Designing a minibinder against thiamine diphosphokinase

The target is thiamine diphosphokinase from Eubacteriales: MKKCLVVTGGSIDISFVKDFLQNRRYDWIVAVDAGLEILSHLHIVPDEVVGDLDSVDPLVLREYKDNPSVAFEIHKPEKDETDTELALLTAAKCGYNSVDLLGALGGRMDHAISNIQLLYQFYKQGMDVSIYDAQNRLYLLGSGKVFRKSEIYGRYISFMPLTEVVEGLTLKGFKYPLNRRRIVLGTSLCISNELNGEEGIMEVEKGVLICVEAHD

The starting binder is: MSELLKNRLRMLQALKESFQAKSGSEIAELTDDDEIKAVLENAGDNPELIAIRDKILRVMRLIRRILENE

In silico complex, binder last:
């Protein structure tokens, strides 16, 4: 198993992060910019810190600076890639097959939209990236998936096109079933679906969807 | 050499130095993987040394994978 945690600097509930991490294990933990302050509050030592660090409280930074178990990757803000993008690129180069990404949705919507769009680069490379917050698990799908009631992050399951067109969307075992439906960007057809019983099957023939598993 | 590889090599060096300081075993100047692994056995049952050893082994695997992809 090669699973990475990335905590970036968007707003996120600390008590959620604490509870989220209690039952999850990671082979590598990355703090991006202000994400380090979240881990510091929880007394969690990351394996790596990425960013320019000028936005990080100097007292927090001092906690980790001399720890040989913590790698620092310092980047100037004038680069083309965001620090979150750089962290994900590094995880892909290191051969992690999945990443949980926290702190990517809170605060400014331009950051949230950018982080969601960024997932497409890694989807194409076969690295699974899920964005989580207190209510949502967001990830990309371009092939079939079986959803199980015991495994979903929340009762509402929504499918939205990421690509301009999605072809052949089939939902079986859902409250609102579909049969080989064509979906175009800018519609709300597949929002807030639910499993009808223990299991639902999604199939898609062409295109990439954003999938959100959510609860109130 | 890539910046990622340089970063991981610096991390490996810092971890080897930490293991040496806490164990007294000469490892900081070793570069051969098999020699490094042999010295890491000196962690014994010490939980702190075991944690450093396991991290060294993980970083060594990451470096090898990075080299294979570059």
């Amino acid at each position: 198993m090669k699973k990475c945690l990335v905590v970036t600097g968007g707003s996120i509930d600390i008590s959620f992060v604490k509870d989220f991490l209690q039952n999850r294990r990671y082979d590598w933990i990355v703090a991006v910019d202000a994400g380090l302050e979240i881990l510091s509050h929880l007394h969690i030592v990351p394996d790596e810190v990425v960013g320019d660090l000028d936005s990080v409280d100097p007292l927090v930074l001092r906690e980790y600076k001399d720890n040989p178990s913590v790698a620092f990757e310092i980047h100037k803000p004038e680069k083309d890639e965001t620090d979150t993008e750089l962290a994900l690129l590094t995880a892909a180069k290191c051969g992690y097959n999945s990443v949980d990404l926290l702190g990517a949705l809170g605060g400014r919507m331009d950051h949230a939209i950018s982080n969601i769009q960024l997932l497409y680069q890694f989807y194409k490379q076969g690295m699974d990236v899920s964005i989580y917050d207190a209510q949502n698990r967001l990830y990309l799908l371009g092939s079939g998936k079986v959803f199980r009631k015991s495994e979903i992050y929340g009762r509402y399951i929504s499918f939205m096109p990421l690509t301009e067109v999605v072809e052949g969307l089939t939902l079986k075992g859902f409250k609102y079933p579909l049969n080989r439906r064509r979906i175009v960007l800018g519609t709300s057809l597949c929002i807030s679906n639910e499993l009808n019983g223990e299991e639902g099957i999604m199939e898609v023939e062409k295109g990439v969807l954003i999938c959100v598993e959510a609860h109130d | 050499m890539s910046e990622l590889l340089k970063n991981r090599l610096r991390m490996l060096q810092a971890l080897k130095e930490s293991f040496q300081a806490k164990s007294g075993s000469e490892i900081a100047e070793l570069t051969d993987d098999d020699e490094i692994k042999a010295v890491l056995e000196n962690a014994g049952d010490n939980p702190e040394l075991i944690a450093i050893r396991d991290k060294i082994l993980r970083v060594m695997r990451l470096i090898r994978r990075i080299l294979e992809n570059e």

All structures and binding outcomes described here are computed predictions, not measurements.

1. Is this binder improved by changing asparagine 7 to leucine? It appears not; predicted binding is far worse, and the starting design remains the current lead. Asn7, in the binder's first helix, hydrogen bonds to the backbone of target Phe72. Leucine's side chain cannot make that bond, which may be why the variant has no reliable placement on the target.

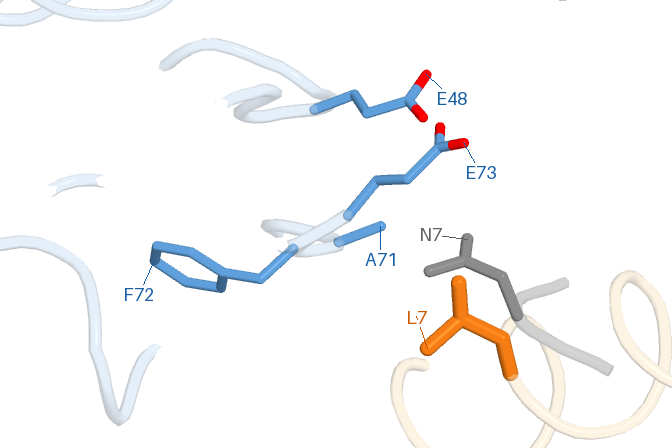
Asparagine 7 to leucine is overlaid on the earlier pose, with the old side chain gray, the new one orange, and target Glu48, Ala71, Phe72 and Glu73 blue. Only one of the repeated predictions is pictured each time, with dashes for its possible hydrogen bonds; the text follows the consensus of the predictions, so the two can differ.

2. Is binding gained or reduced with methionine 11 to leucine? Reduced, and greatly so in the prediction. Met11, in the binder's first helix, rests against target Trp28, Ser69 and Ala71. The variant's position is uncertain, but leucine, though also hydrophobic, may be too short and branched to span this patch.

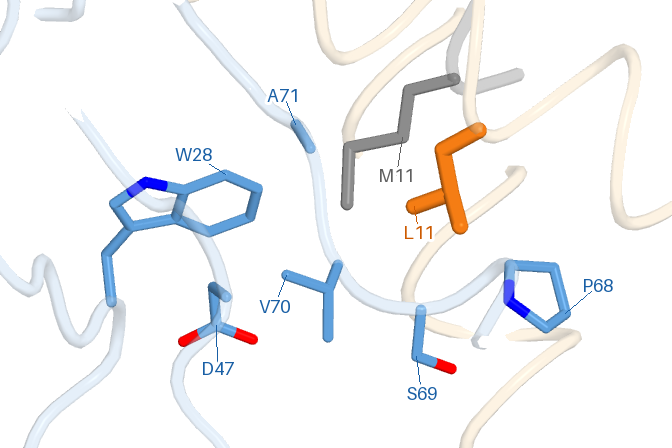
Methionine 11 to leucine is overlaid on the earlier pose near target Trp28, Ser69 and Ala71.

3. Where does the asparagine 69 to glutamate variant land relative to the current lead? Far below it in predicted binding. Asn69, at the end of the binder's third helix, hydrogen bonds to the backbone of target Lys93. Glutamate adds a charge and cannot donate a hydrogen bond, though without a dependable pose the cause remains tentative.

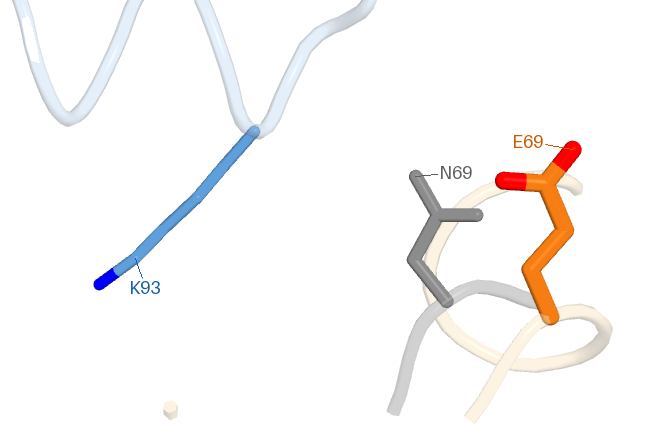
Asparagine 69 to glutamate is overlaid on the earlier pose beside target Lys93.

4. Would changing alanine 14 to phenylalanine hurt the binder's grip on the target? Yes, it is expected to weaken binding severely. Ala14, in the binder's first helix, sits against Pro68 in a target loop. No convincing bound arrangement emerges for the variant, perhaps because the ring needs more room than this spot offers.

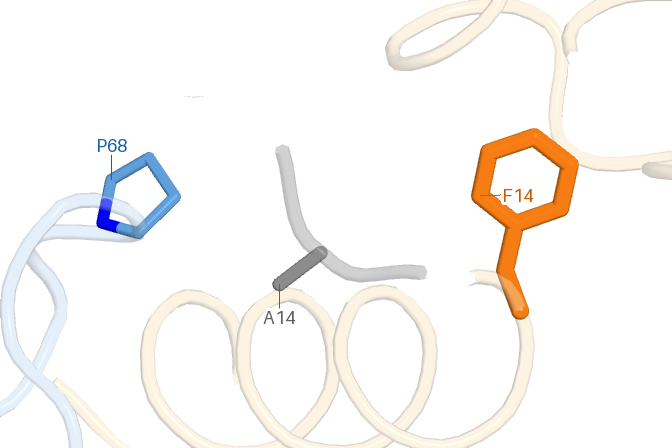
Alanine 14 to phenylalanine is overlaid on the earlier pose beside target Pro68.

5. In what direction, if any, would lysine 55 to histidine move binding? Steeply downward, by prediction. From the binder's third helix, Lys55 lies against target Trp28, forms a salt bridge with Asp47 and hydrogen bonds to the Ser69 backbone. The variant cannot be placed with confidence, and histidine, shorter and mostly uncharged, probably cannot fill those roles.

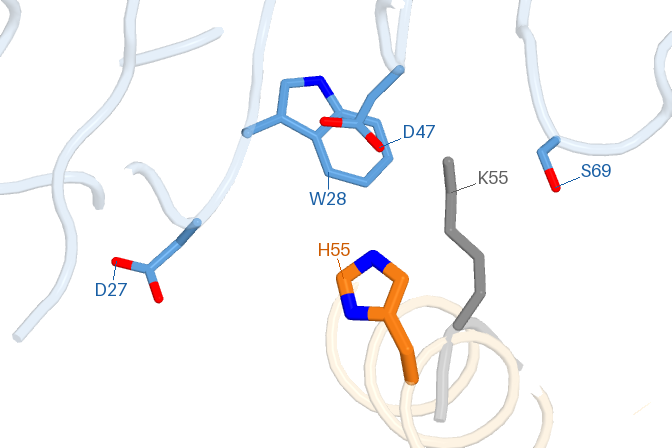
Lysine 55 to histidine is overlaid on the earlier pose near target Asp27, Trp28, Asp47 and Ser69.

6. Is this binder improved by changing arginine 8 to valine? It appears not; modelled binding falls sharply. Arg8, in the binder's first helix, forms a salt bridge with Glu48 on a target strand. Valine has neither the charge nor the reach for it, which may explain why the variant finds no clear binding position.

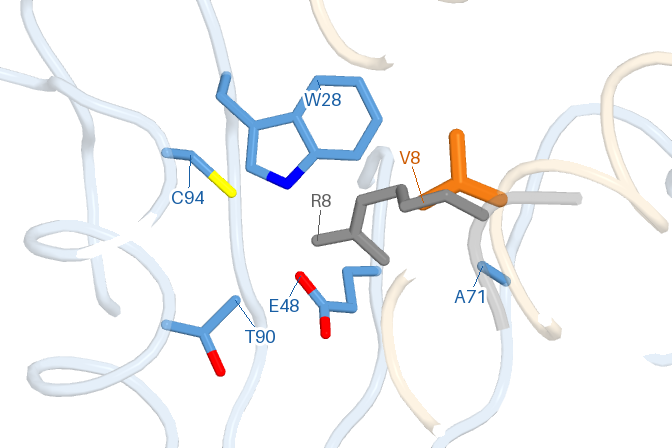
Arginine 8 to valine is shown with target Trp28, Glu48, Ala71, Thr90 and Cys94.

7. Is binding gained or reduced with arginine 58 to lysine? Gained, according to the prediction, and this variant becomes the current lead. In the binder's third helix, Lys58 keeps arginine's hydrogen bond to the backbone of target Asp27 and also settles against Trp28. The slimmer side chain may fit better beside that ring. Elsewhere, binder Arg65 gains a hydrogen bond to the backbone of target Cys94, while binder Leu62 loses touch with that residue.

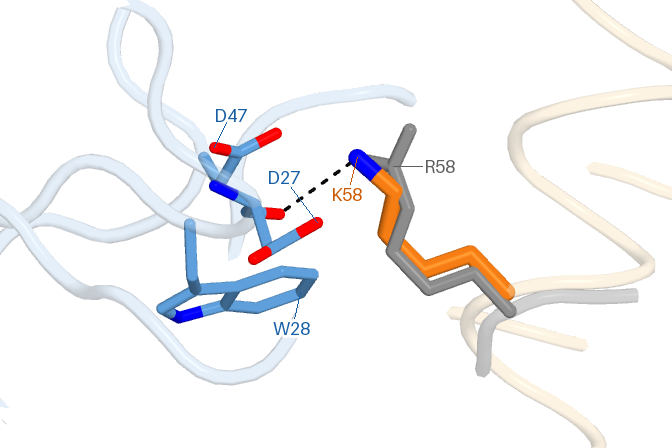
Arginine 58 to lysine is shown with target Asp27, Trp28 and Asp47.

8. Where does the methionine 11 to glutamine variant land relative to the current lead? Far below it in computed binding. Binder Met11 now covers target Trp28, Ser69, Val70 and Ala71. Glutamine hydrogen bonds to the backbones of target Asp47 and Ser69 but keeps only the packing against Ala71, and binder Asn7 and Arg65 lose their hydrogen bonds. The new polar contacts seem a poor trade for broad hydrophobic cover.

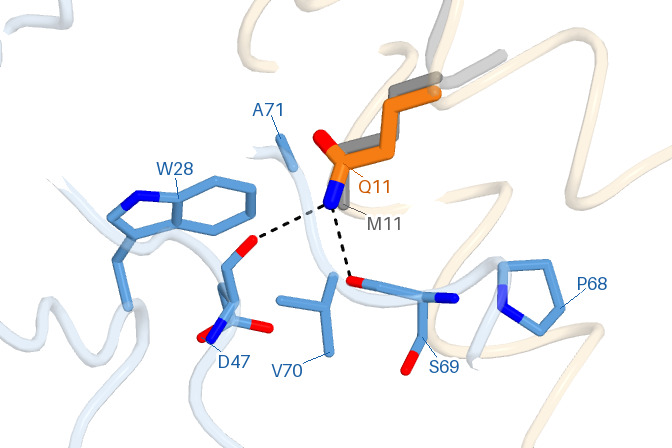
Methionine 11 to glutamine is shown with target Trp28, Asp47 and Pro68 through Ala71.

9. Would changing arginine 65 to histidine hurt the binder's grip? No, it is predicted to improve it, and the mutation joins Lys58 in the current lead. His65, in the binder's third helix, still touches target Cys94, adds contact with Gly95 and moves the backbone hydrogen bond from Cys94 to Gly95. A compact ring may suit this spot where a target helix ends. The gain comes even though binder Asn69 loses its bond to target Lys93.

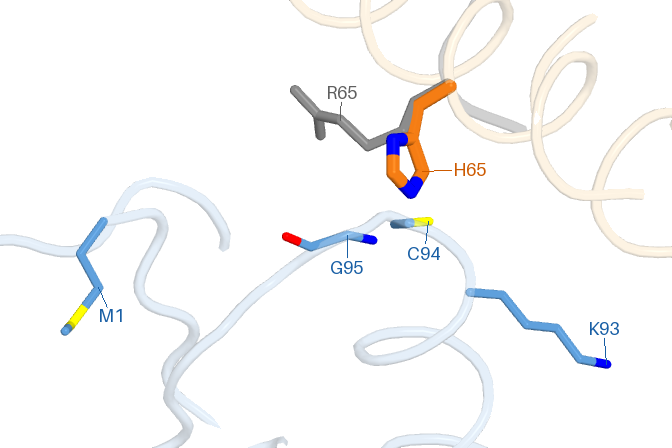
Arginine 65 to histidine is shown with target Met1, Lys93, Cys94 and Gly95.

10. In what direction, if any, would leucine 62 to glutamine move binding? Upward in the prediction, so the current lead takes on this mutation too. Leu62, in the binder's third helix, contacts target Trp28 and Tyr96. Glutamine keeps that packing, reaches Cys94 and hydrogen bonds to Tyr96. Binder Arg61 also gains a salt bridge with target Asp27, although it comes near the like charge of target Lys2. The additions apparently outweigh the losses, as binder Leu15 and Ser18 leave target Pro68 and binder His65 gives up its hydrogen bond.

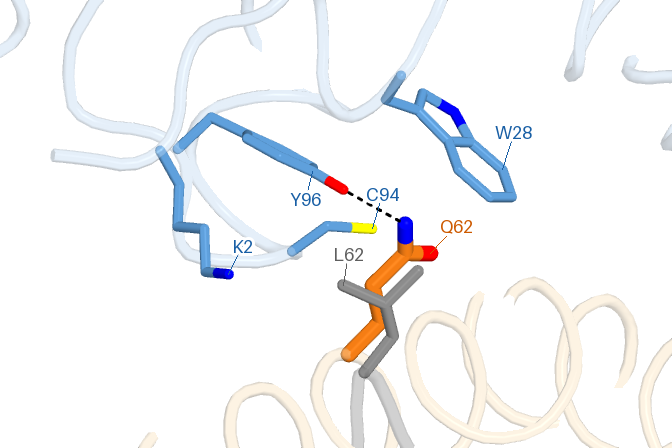
Leucine 62 to glutamine is shown with target Lys2, Trp28, Cys94 and Tyr96.

11. Is this binder improved by changing glutamine 62 to tryptophan? It appears not; predicted binding is much worse. Tryptophan still meets target Cys94 and Tyr96 but loses the Trp28 contact and the hydrogen bond to Tyr96. Binder Arg61 also loses its salt bridge, while binder Leu15 and Ser18 return to target Pro68. The site seems to favor a slender polar side chain over a bulky ring.

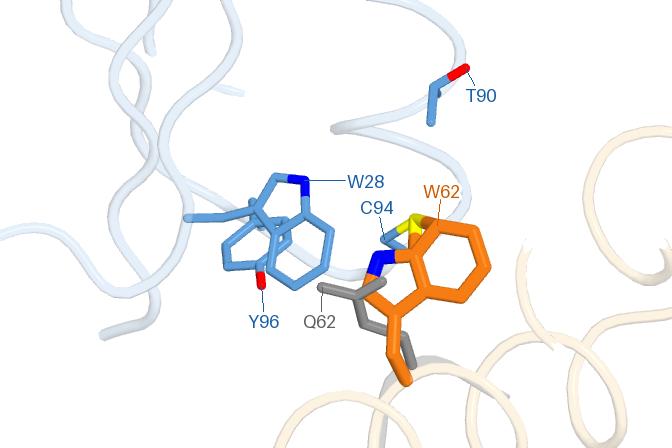
Glutamine 62 to tryptophan is shown with target Trp28, Thr90, Cys94 and Tyr96.

12. Is binding gained or reduced with valine 39 to aspartate? Reduced, the computation suggests. Position 39 lies in the binder's second helix, and neither side chain makes lasting contact with the target, so contacts do not explain the result. Aspartate, charged and a poor helix former, might unsettle the binder's own fold.

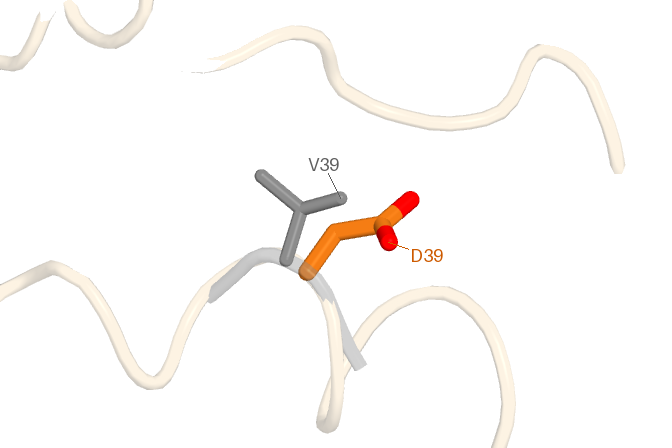
Valine 39 to aspartate is shown with no target residue near enough to draw.

13. Where does the leucine 4 to alanine variant land relative to the current lead? Below it in predicted binding. Leu4, early in the binder's first helix, nestles against Thr90, Lys93 and Cys94 on a target helix, whereas alanine only grazes Lys93. Binder Asn7 also loses its bond to target Phe72. New contacts from binder Arg8, Lys55 and Ile66 apparently do not make up for these losses.

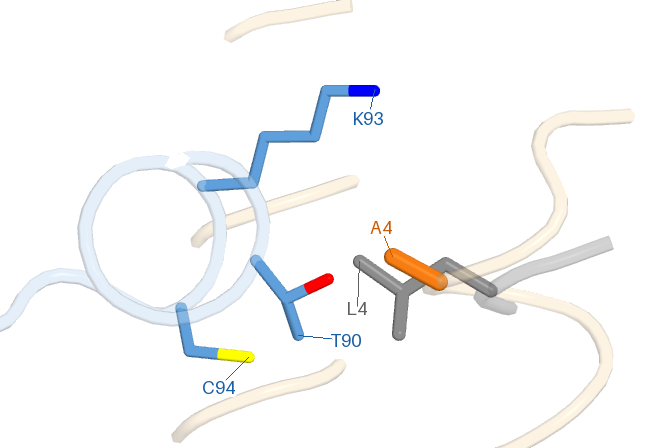
Leucine 4 to alanine is shown with target Thr90, Lys93 and Cys94.

14. Would changing leucine 15 to phenylalanine hurt the binder's grip? Yes, it is expected to weaken binding. Leu15, in the binder's first helix, touches target Ser69, and phenylalanine extends that contact to Val70 and Ala71. However, binder Leu4 leaves target Cys94, binder Asn7 loses its hydrogen bond, and binder Met11 trades target Ser69 for Glu48. The larger ring may gain its contacts by nudging the rest of the helix out of place.

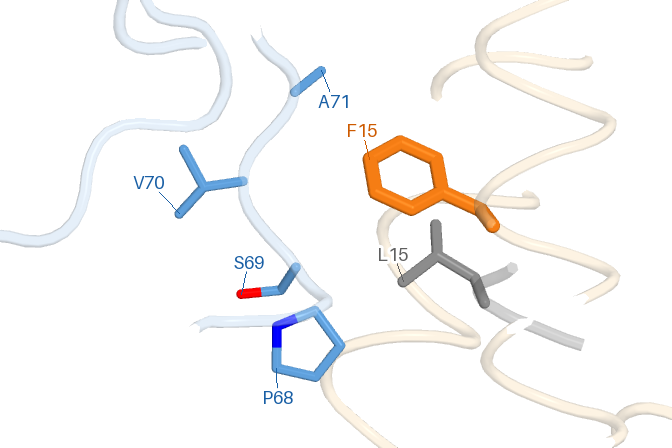
Leucine 15 to phenylalanine is shown with target Pro68, Ser69, Val70 and Ala71.

15. In what direction, if any, would methionine 11 to phenylalanine move binding? No clear direction; predicted binding stays about the same, and the current lead keeps Met11. Phenylalanine covers target Trp28, Ser69, Val70 and Ala71 just as methionine does. Elsewhere, binder Lys55 shifts its packing from target Trp28 to Ser69, and binder Leu4 leaves target Cys94. Taken with leucine and glutamine, this suggests that position 11 needs both hydrophobicity and reach.

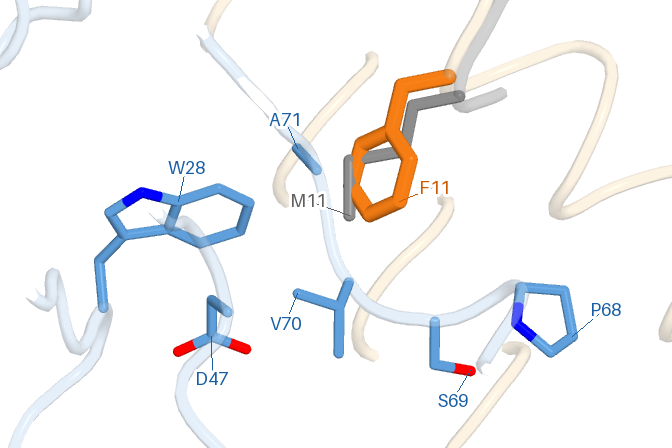
Methionine 11 to phenylalanine is shown with target Trp28, Asp47 and Pro68 through Ala71.

The best design overall combines arginine 58 to lysine, leucine 62 to glutamine and arginine 65 to histidine. It is predicted to bind far better than the start, and its interface is modelled with confidence.

Its sequence is: MSELLKNRLRMLQALKESFQAKSGSEIAELTDDDEIKAVLENAGDNPELIAIRDKILKVMRQIRHILENE

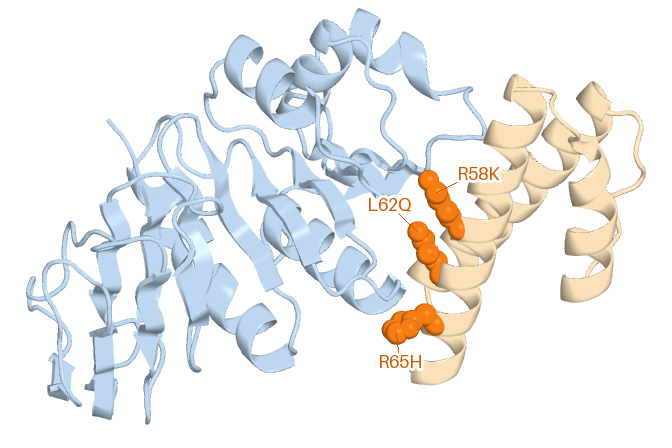
The final complex is shown with the target pale blue, the binder pale orange and the side chains that differ from the start as orange spheres.

What does this target want from a binder? The predictions favor an interface carried by the first and third helices, which meet around target Trp28. On the first helix, they favor leucine at position 4 against the target helix, asparagine at 7 for the backbone of target Phe72, and arginine at 8 for target Glu48. Position 11 does best with a far-reaching hydrophobic side chain, methionine or phenylalanine, across target Trp28 and Ser69 through Ala71.

On the third helix, the predictions favor side chains that combine packing with polar character: lysine at 55 for target Asp47, lysine at 58 for target Asp27 and Trp28, glutamine at 62 for target Tyr96, and compact histidine at 65 against target Cys94 and Gly95. They disfavor large rings at 14, 15 and 62, leucine or glutamine at 11, trimming position 4, giving up the polar contacts at 7, 8 or 55, and placing aspartate at 39 or glutamate at 69.